# Design review: a minibinder against an archaeal alpha/beta hydrolase

The target was an alpha/beta hydrolase from Archaea.

Target sequence: MNCIILHGCSRSPGEAERILVKEADRYWIFWVRRELERRGVEAATPTIPEHWKMEYEIFKREFEKLRVDEETVLVGHSCTTAFLVRWLGESGRRVKKLILVAPWKFPGSVDLFNFEVDEGIRKRVGEIVFFTSDNESELGKRSLEIFHRALDGEVIELPGRGHYDPDEMGPEFPELLEVILR

Starting binder sequence: SKEWDKLLKEADKAAEFLPNDLVGLLYFLLWVLSKPTVTPGDAIWSIRYFLEKNPEYKDLVDELIKIVEDGTDPAEIFIKIMEAILEYVRANS

Predicted starting complex, target first:
């Protein structure tokens, strides 16, 4: 088993530098990676260059450098939830788990989000889990509905996490770690 | 928040009168401005990137950048952006 954890999209290059570099210790993706590695689980948190442009090929090019197989656990956050769903639909690949933290597919005309969800993913993924929060935005709620209607899967709602951004929640995410390892 | 949920409903209504590329811009700026810890640079970068992809909108983009630069409250900025986009379409239709 290996785990790939994709960061969400920053609004600008400046925000990306702050969140992924200067304040990286606040972002739960890095805490989860360290906890997995401590347990002998291979884990990766690739940095997607220029992700603020939200163009699918930027994400695909970086992601496809990594090993993905039937024992892989995929974790996306925000915009990368849409990336993973699109990639699984277009590639036809099989993975062990797909975990979608704060699902996001908005606006639909943006290149990264401009796709229809392949319902066939349900048959190619062993377990699908969504994380949402009791204070997620209406757009986040609309995004979750789009993915959940097509993919089914367990929905876990946690209090006070907003969009699961480092600015909205703490640096630790034990509930996600449990879902990865179970 | 309830404020941004209300503004989303207004954006939904406005979108019915907009071409697809401007619908995309409107909702993208709603996303940018509604997230906590937003800076003027976040919005301006997004607007300039939209111009790079859609050079025909230069006059609109110049106006939107000025709205961001002159404003302090993200919700008020978004309202003015939405009004400017709607007026641009009305004036050029």
């Amino acid at each position: 088993m290996n785990c790939i954890i994709l960061h969400g999209c920053s609004r600008s290059p400046g925000e990306a530098e702050r969140i992924l570099v200067k304040e990286a210790d606040r972002y739960w993706i890095f805490w989860v990676r360290r906890e997995l590695e401590r347990r002998g689980v291979e884990a990766a948190t690739p940095t997607i260059p220029e992700h603020w442009k939200m163009e699918y090929e930027i994400f695909k090019r970086e992601f496809e450098k990594l090993r993905v197989d039937e024992e892989t656990v995929l974790v996306g956050h925000s915009c990368t939830t849409a990336f993973l769903v699109r990639w699984l639909g277009e590639s036809g690949r099989r993975v062990k788990k797909l975990i979608l933290v704060a699902p996001w597919k908005f606006p639909g005309s943006v290149d990264l989000f401009n796709f229809e969800v392949d319902e066939g993913i349900r048959k190619r993924v062993g377990e699908i889990v969504f994380f949402t929060s009791d204070n997620e935005s209406e757009l986040g709620k609309r995004s979750l509905e789009i993915f959940h209607r097509a993919l089914d899967g367990e929905v876990i709602e946690l209090p006070g996490r907003g969009h699961y951004d480092p600015d909205e929640m703490g640096p630790e995410f034990p509930e996600l770690l449990e879902v990865i390892l179970r | 928040s309830k404020e941004w949920d209300k503004l989303l409903k207004e954006a939904d209504k406005a979108a019915e009168f907009l071409p697809n590329d401007l619908v995309g811009l409107l909702y993208f700026l709603l996303w940018v401005l509604s997230k906590p810890t937003v800076t003027p640079g976040d919005a301006i970068w997004s607007i300039r990137y939209f111009l790079e992809k859609n050079p025909e909108y230069k006059d609109l983009v110049d106006e939107l950048i000025k709205i961001v630069e002159d404003g302090t409250d993200p919700a008020e900025i978004f309202i003015k952006i939405m009004e400017a986009i709607l007026e641009y379409v009305r004036a050029n239709s």

All structures and effects on binding described here were computed, and none has been tested by experiment.

## The binder's loop and the contacts around target Arg142

The Pro36→Thr/Lys53→Asn mutant was compared with the starting design, and its predicted binding was far worse. In the binder's loop, Pro36 had rested against target Glu168 and made a backbone hydrogen bond to target Arg11, while binder Lys53 in helix 3 had formed a salt bridge with target Glu55. Neither replacement held a steady contact. Binder Lys35 also lost its backbone hydrogen bond to Arg11, suggesting that the rigid proline had helped shape the loop.

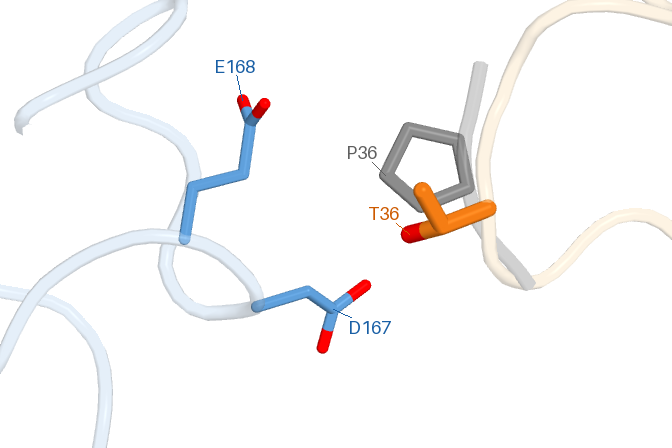
Pro36→Thr near target Asp167 and Glu168, with the old side chain gray, the new one orange and target residues blue. Throughout, dashed lines are the polar contacts of just the one model drawn; the discussion ignores those that don't recur across predictions.

With Asp12→Ser/Tyr27→Lys, the binder was predicted to rank far below the starting design. Binder Asp12 in helix 1 had paired with the charge of target Arg142, and Tyr27 in helix 2 had lain against target Phe106 and Pro107. The mutant could not be placed reliably on the target. Removing an acid and an aromatic ring together plausibly cost both charge pairing and packing.

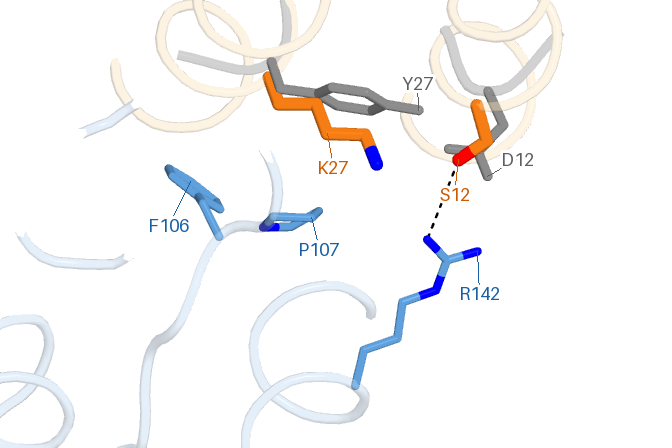
Tyr27→Lys and Asp12→Ser with target Phe106, Pro107 and Arg142.

For Leu8→Ile/Tyr27→Lys/Val32→Ile, the prediction was weaker affinity than the starting design's. In binder helix 1, Ile8 kept leucine's contacts with target Glu138 and Leu139 but missed Arg142. Binder Lys27 retained target Pro107, lost Phe106 and brought a positive charge near Arg142, a likely source of repulsion. Ile32 in helix 2 met target Arg11 as valine had, although binder Lys35 and Pro36 lost their backbone hydrogen bonds to it.

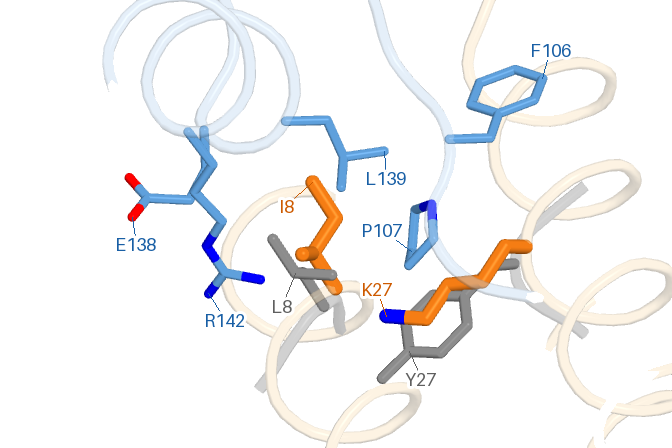
Leu8→Ile and Tyr27→Lys with target Phe106, Pro107, Glu138, Leu139 and Arg142.

Introducing Leu8→Glu/Lys53→Arg greatly decreased predicted affinity, so the starting design was kept. No trustworthy bound arrangement emerged. Arginine preserved the charge that binder Lys53 had offered target Glu55, whereas glutamate put an acid where leucine had packed against target Glu138, Leu139 and Arg142. Position 8 was therefore the likelier problem, though the substitutions were not separated.

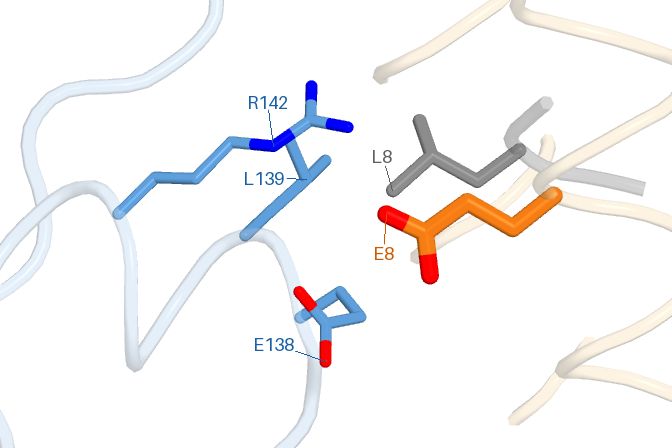
Leu8→Glu with target Glu138, Leu139 and Arg142.

## The binder's periphery and helix 2

The Glu3→Lys/Arg90→Lys mutant was assessed against the starting design, and its computed binding was better, making it the best design so far. Neither position, in binder helices 1 and 5, touched the target steadily before or after. Elsewhere, binder Asn20 gained backbone hydrogen bonding with target Ser109 and binder Asp5 settled against target Glu138, while binder Phe28 left target Pro107. Any benefit appeared indirect, and the contacts did not reveal how it arose.

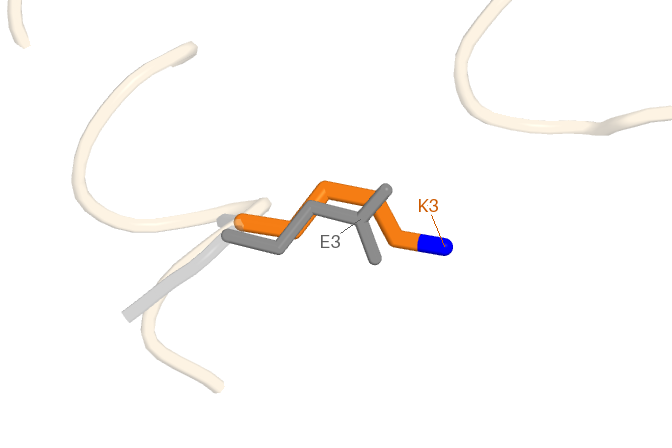
Glu3→Lys, with no target residue close enough to be drawn.

With Phe28→Thr/Leu33→Phe/Ala91→Lys, the binder was predicted to rank far above the best design so far. In helix 2, Phe28 had leaned on target Met54 and Phe106, whereas the smaller threonine only grazed these and Val110. Binder positions 33 and 91 made no lasting target contact in either form. Binder Tyr27 gained packing on target Phe106 as binder Trp31 lost it, and binder Trp45 reached target Ser12. Less bulk at position 28 may have let the helices seat better, but no single substitution could be credited. All three were carried forward, together with Lys3 and Lys90.

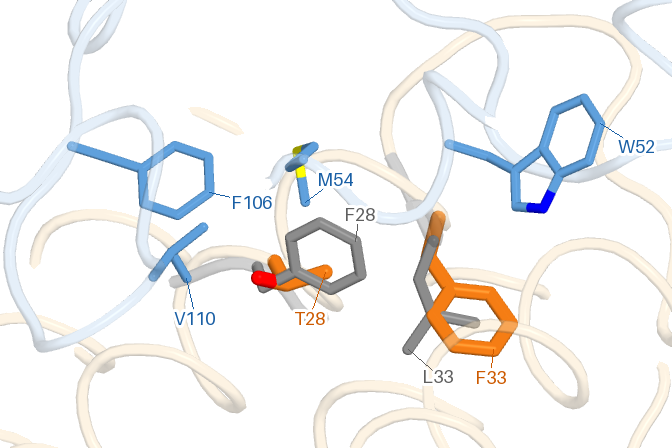
Phe28→Thr and Leu33→Phe with target Trp52, Met54, Phe106 and Val110.

## The binder's tryptophans and the helix 1 edge

For Asp5→Tyr/Leu8→Ile/Trp31→His, modelled affinity was weaker than that of the best design so far. Trp31 in binder helix 2 had spanned target Cys9, Arg11, Met54 and Trp104, but the smaller, more polar histidine reached only Trp104. Binder Ile8 again missed target Arg142. Tyr5 removed a like-charge pairing with target Glu138 but gave up a hydrogen bond to its backbone. Reduced packing was a plausible cause of the decline.

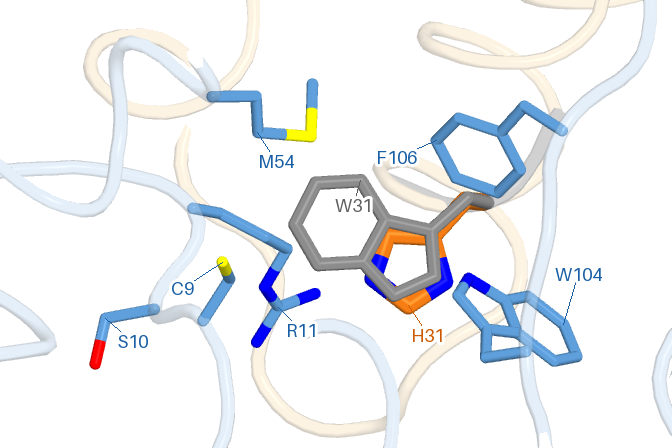
Trp31→His with target Cys9, Ser10, Arg11, Met54, Trp104 and Phe106.

Introducing Asp5→Pro/Leu8→Arg/Thr37→Val into the best design so far sharply decreased its expected affinity. Binder Pro5 lost contact with target Glu138 and may have distorted helix 1. Arg8 touched Glu138 but no longer target Leu139 or Arg142, consistent with a charged group fitting poorly in leucine's place. In the loop, Val37 lacked threonine's hydroxyl and lost the hydrogen bond to target Asp167. Its backbone bonded to target Arg11, while binder Lys35 and Pro36 lost their bonds to that residue.

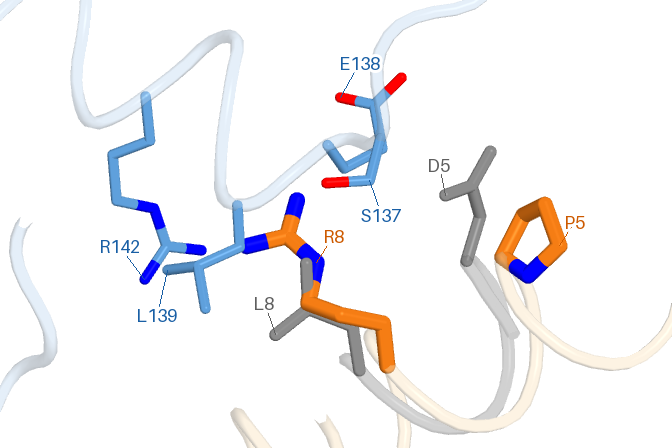
Leu8→Arg and Asp5→Pro with target Ser137, Glu138, Leu139 and Arg142.

The Gly24→Ile/Trp45→Val mutant was weighed against the best design so far, and its predicted binding was worse. Gly24 in binder helix 2 had skimmed the target loop from Phe106 to Val110. Isoleucine pressed against target Ser109, and binder Asn20 lost its hydrogen bonds there, perhaps because the added bulk held the backbones apart. In helix 3, Val45 kept target Ser12 and Pro13 and added Trp52, so its contacts offered no clear explanation.

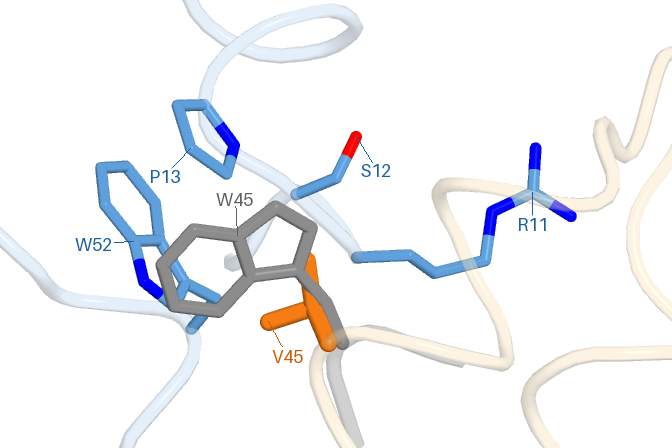
Trp45→Val with target Arg11, Ser12, Pro13 and Trp52.

## Around target Arg11 and Ser109

With Val23→Asp/Val38→Lys, the binder was expected to rank far below the best design so far. Val23 in helix 2 had covered target Pro107 and Gly108, but aspartate merely brushed Ser109, and backbone hydrogen bonds from binder Asn20 and Asp21 to that serine disappeared. A charged side chain probably suited this nonpolar contact poorly. In the binder's loop, Lys38 packed against target Arg11 more closely than valine had, although both residues were positively charged.

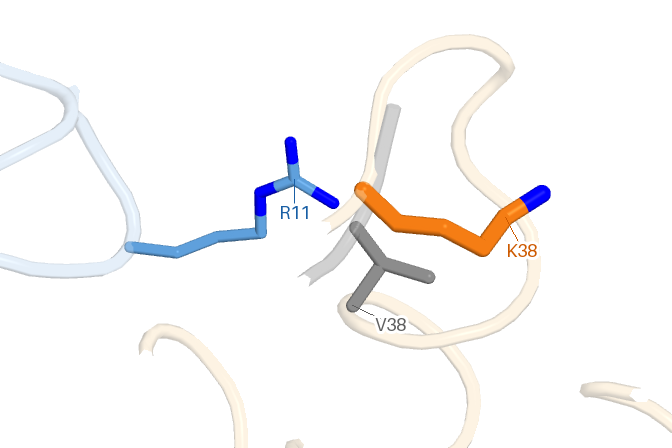
Val38→Lys beside target Arg11.

For Gly24→Ser/Asp42→Asn/Ser46→Tyr, computed affinity was much weaker than that of the best design so far. Asp42 in binder helix 3 had made a salt bridge with target Arg11 and a hydrogen bond to Ser12, and neutral asparagine kept only the packing on Arg11. Binder Ser24 made little contact, while binder Asn20 and Asp21 lost their bonds to target Ser109. Tyr46 reached well beyond the original serine, bonding to the backbones of target Ser10 and Trp52 and lying against Arg11 and Met54. These additions apparently did not offset the losses.

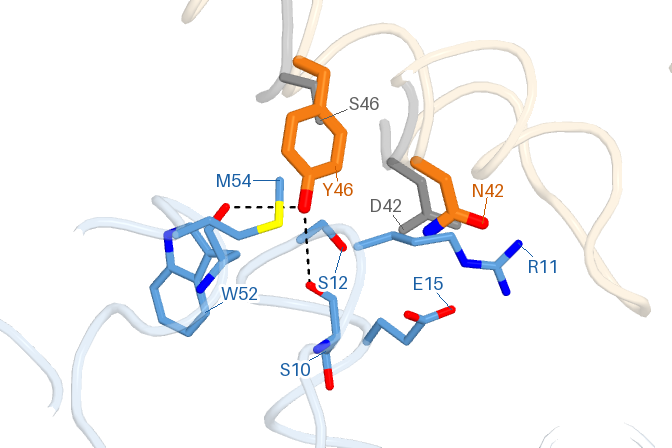
Asp42→Asn and Ser46→Tyr with target Ser10, Arg11, Ser12, Glu15, Trp52 and Met54.

Introducing Leu8→Gln/Lys35→Glu into the best design so far greatly reduced predicted affinity, and the bound position became uncertain. Binder Lys35 had contacted target Arg11 and formed a salt bridge with Asp165, so reversing its charge probably turned attraction to that acid into repulsion. Glutamine also made the side chain facing target Leu139 polar, and either substitution could have contributed.

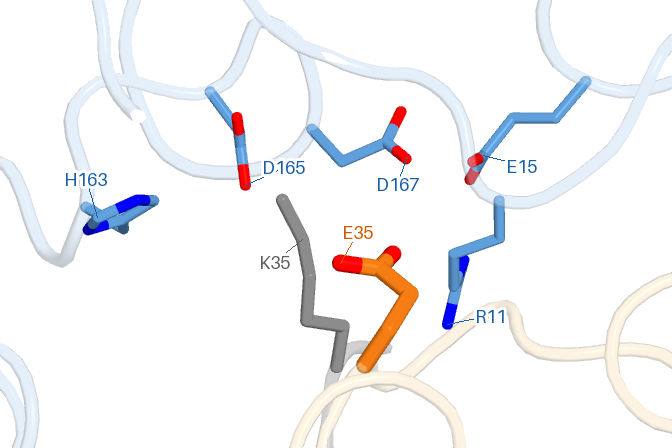
Lys35→Glu laid onto the earlier design's pose, with target Arg11, Glu15, His163, Asp165 and Asp167.

The Leu30→Phe/Lys35→Arg mutant was compared with the best design so far, and its modelled binding was about equivalent. Binder Arg35 preserved lysine's contacts with target Arg11 and its salt bridge with Asp165, suggesting that either positive residue could serve. Phe30 in helix 2 rested on target Leu139, which leucine had scarcely reached. With no clear net gain, neither substitution was carried forward.

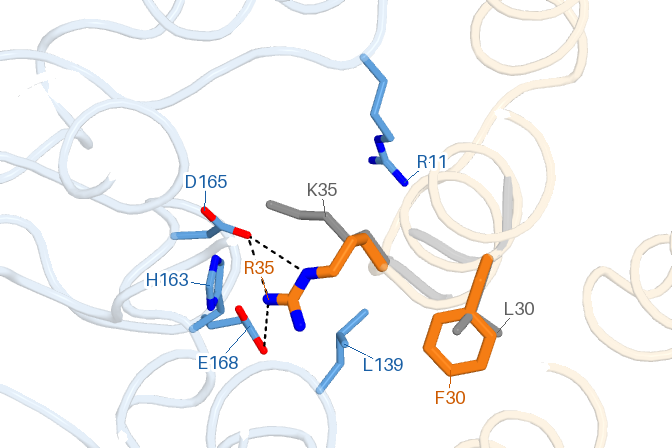
Lys35→Arg and Leu30→Phe with target Arg11, Leu139, His163, Asp165 and Glu168.

## Binder helix 3 and the patches at target Pro107 and Leu139

With Val23→Met/Asp42→Glu/Tyr49→Phe, the binder was predicted to fall below the best design so far. Binder Met23 retained target Pro107 and Gly108. The longer Glu42 kept the salt bridge with target Arg11 and stayed near the like charge of Glu15, but lost the hydrogen bond to Ser12. In helix 3, Phe49 touched target Lys53 and Glu55 but lacked the hydroxyl that had bonded to Glu55. The missing hydrogen bonds may explain the cost of these conservative substitutions.

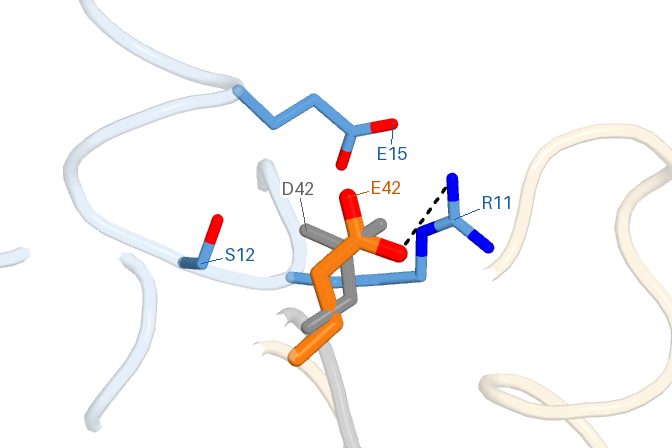
Asp42→Glu with target Arg11, Ser12 and Glu15.

For Leu8→Trp/Asp42→Ile, expected affinity was weaker than that of the best design so far. Despite its size, binder Trp8 contacted only target Glu138 and Leu139, losing Arg142. Binder Ile42 still lay against target Arg11 but could supply neither the salt bridge nor the hydrogen bond to Ser12. Binder Trp45 also came away from target Ser12 and Pro13, suggesting a looser fit along helix 3.

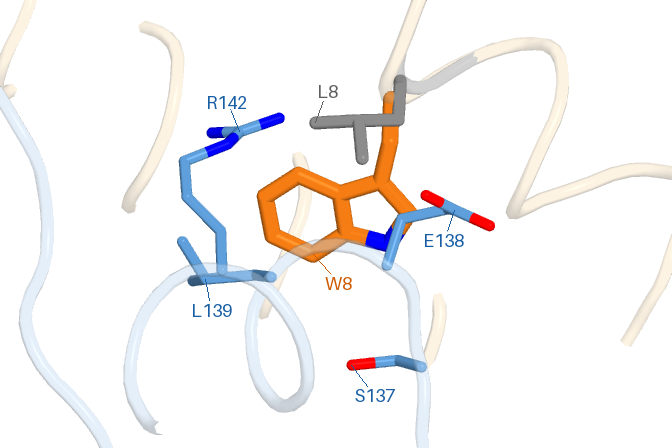
Leu8→Trp with target Ser137, Glu138, Leu139 and Arg142.

Introducing Val23→Lys/Tyr27→His/Lys53→Tyr into the best design so far caused a large drop in predicted affinity. Binder Lys23 still met target Pro107 and Gly108, though it brought a charge to a largely nonpolar contact. His27 kept target Pro107 but lost Phe106, which binder Trp31 picked up. Binder position 53 hardly reached target Glu55 with either residue. Greater polarity on helix 2 may have mattered, but these modest contact changes did not fully explain the drop.

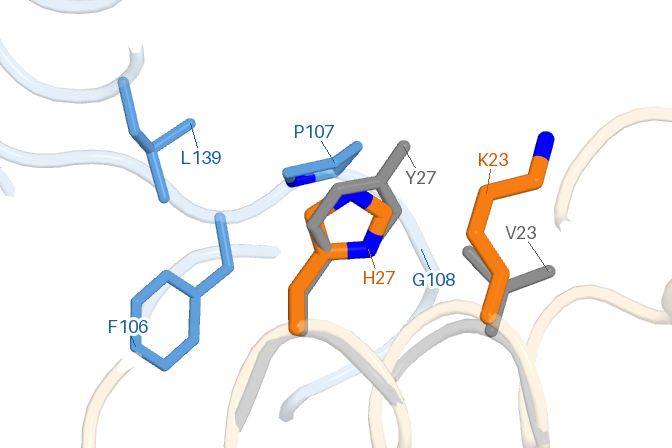
Tyr27→His and Val23→Lys with target Phe106, Pro107, Gly108 and Leu139.

## The whole interface

The best design overall carried Glu3→Lys/Phe28→Thr/Leu33→Phe/Arg90→Lys/Ala91→Lys. It was predicted to bind far better than the starting design, and its interface was modelled with confidence.

Final binder sequence: SKKWDKLLKEADKAAEFLPNDLVGLLYTLLWVFSKPTVTPGDAIWSIRYFLEKNPEYKDLVDELIKIVEDGTDPAEIFIKIMEAILEYVKKNS

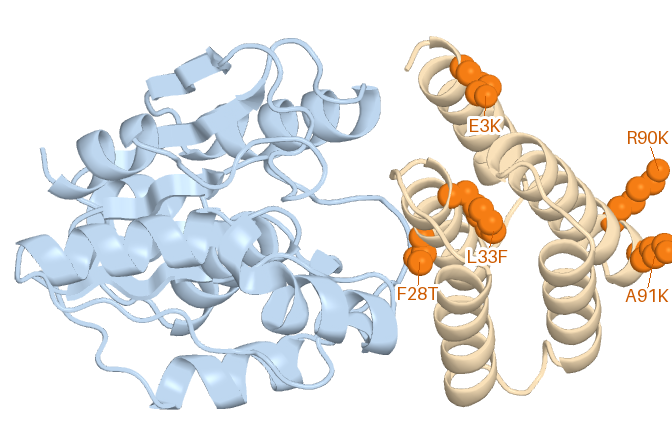
The final complex, with the target pale blue, the binder pale orange and side chains that differ from the start as orange spheres.

The predictions favored a binder that surrounded target Arg11. This involved a large aromatic at binder position 31, a short acid at 42, and a loop with lysine or arginine at 35, proline at 36 and a hydroxyl at 37 for target Asp167. On helix 1, they favored Leu8 and Asp12 facing target Arg142. On helix 2, nonpolar Val23, tiny Gly24 and aromatic Tyr27 suited the target's Phe106 to Val110 loop, with binder Asn20 and Asp21 bonding to target Ser109. Binder Trp45 and Tyr49 completed the helix 3 contact. Because every mutant combined substitutions, these individual preferences remain inferences.

The predictions disfavored mutants that placed a charge at binder position 8, 23 or 27, reversed the charge at 35, enlarged 24, or gave up the hydrogen bonds at 42 and 49. Extra contacts were no guarantee of improvement. The predicted gains came from mutants that left the main contact residues in place while changing positions outside the interface and, in the largest gain, also shrinking the side chain at position 28.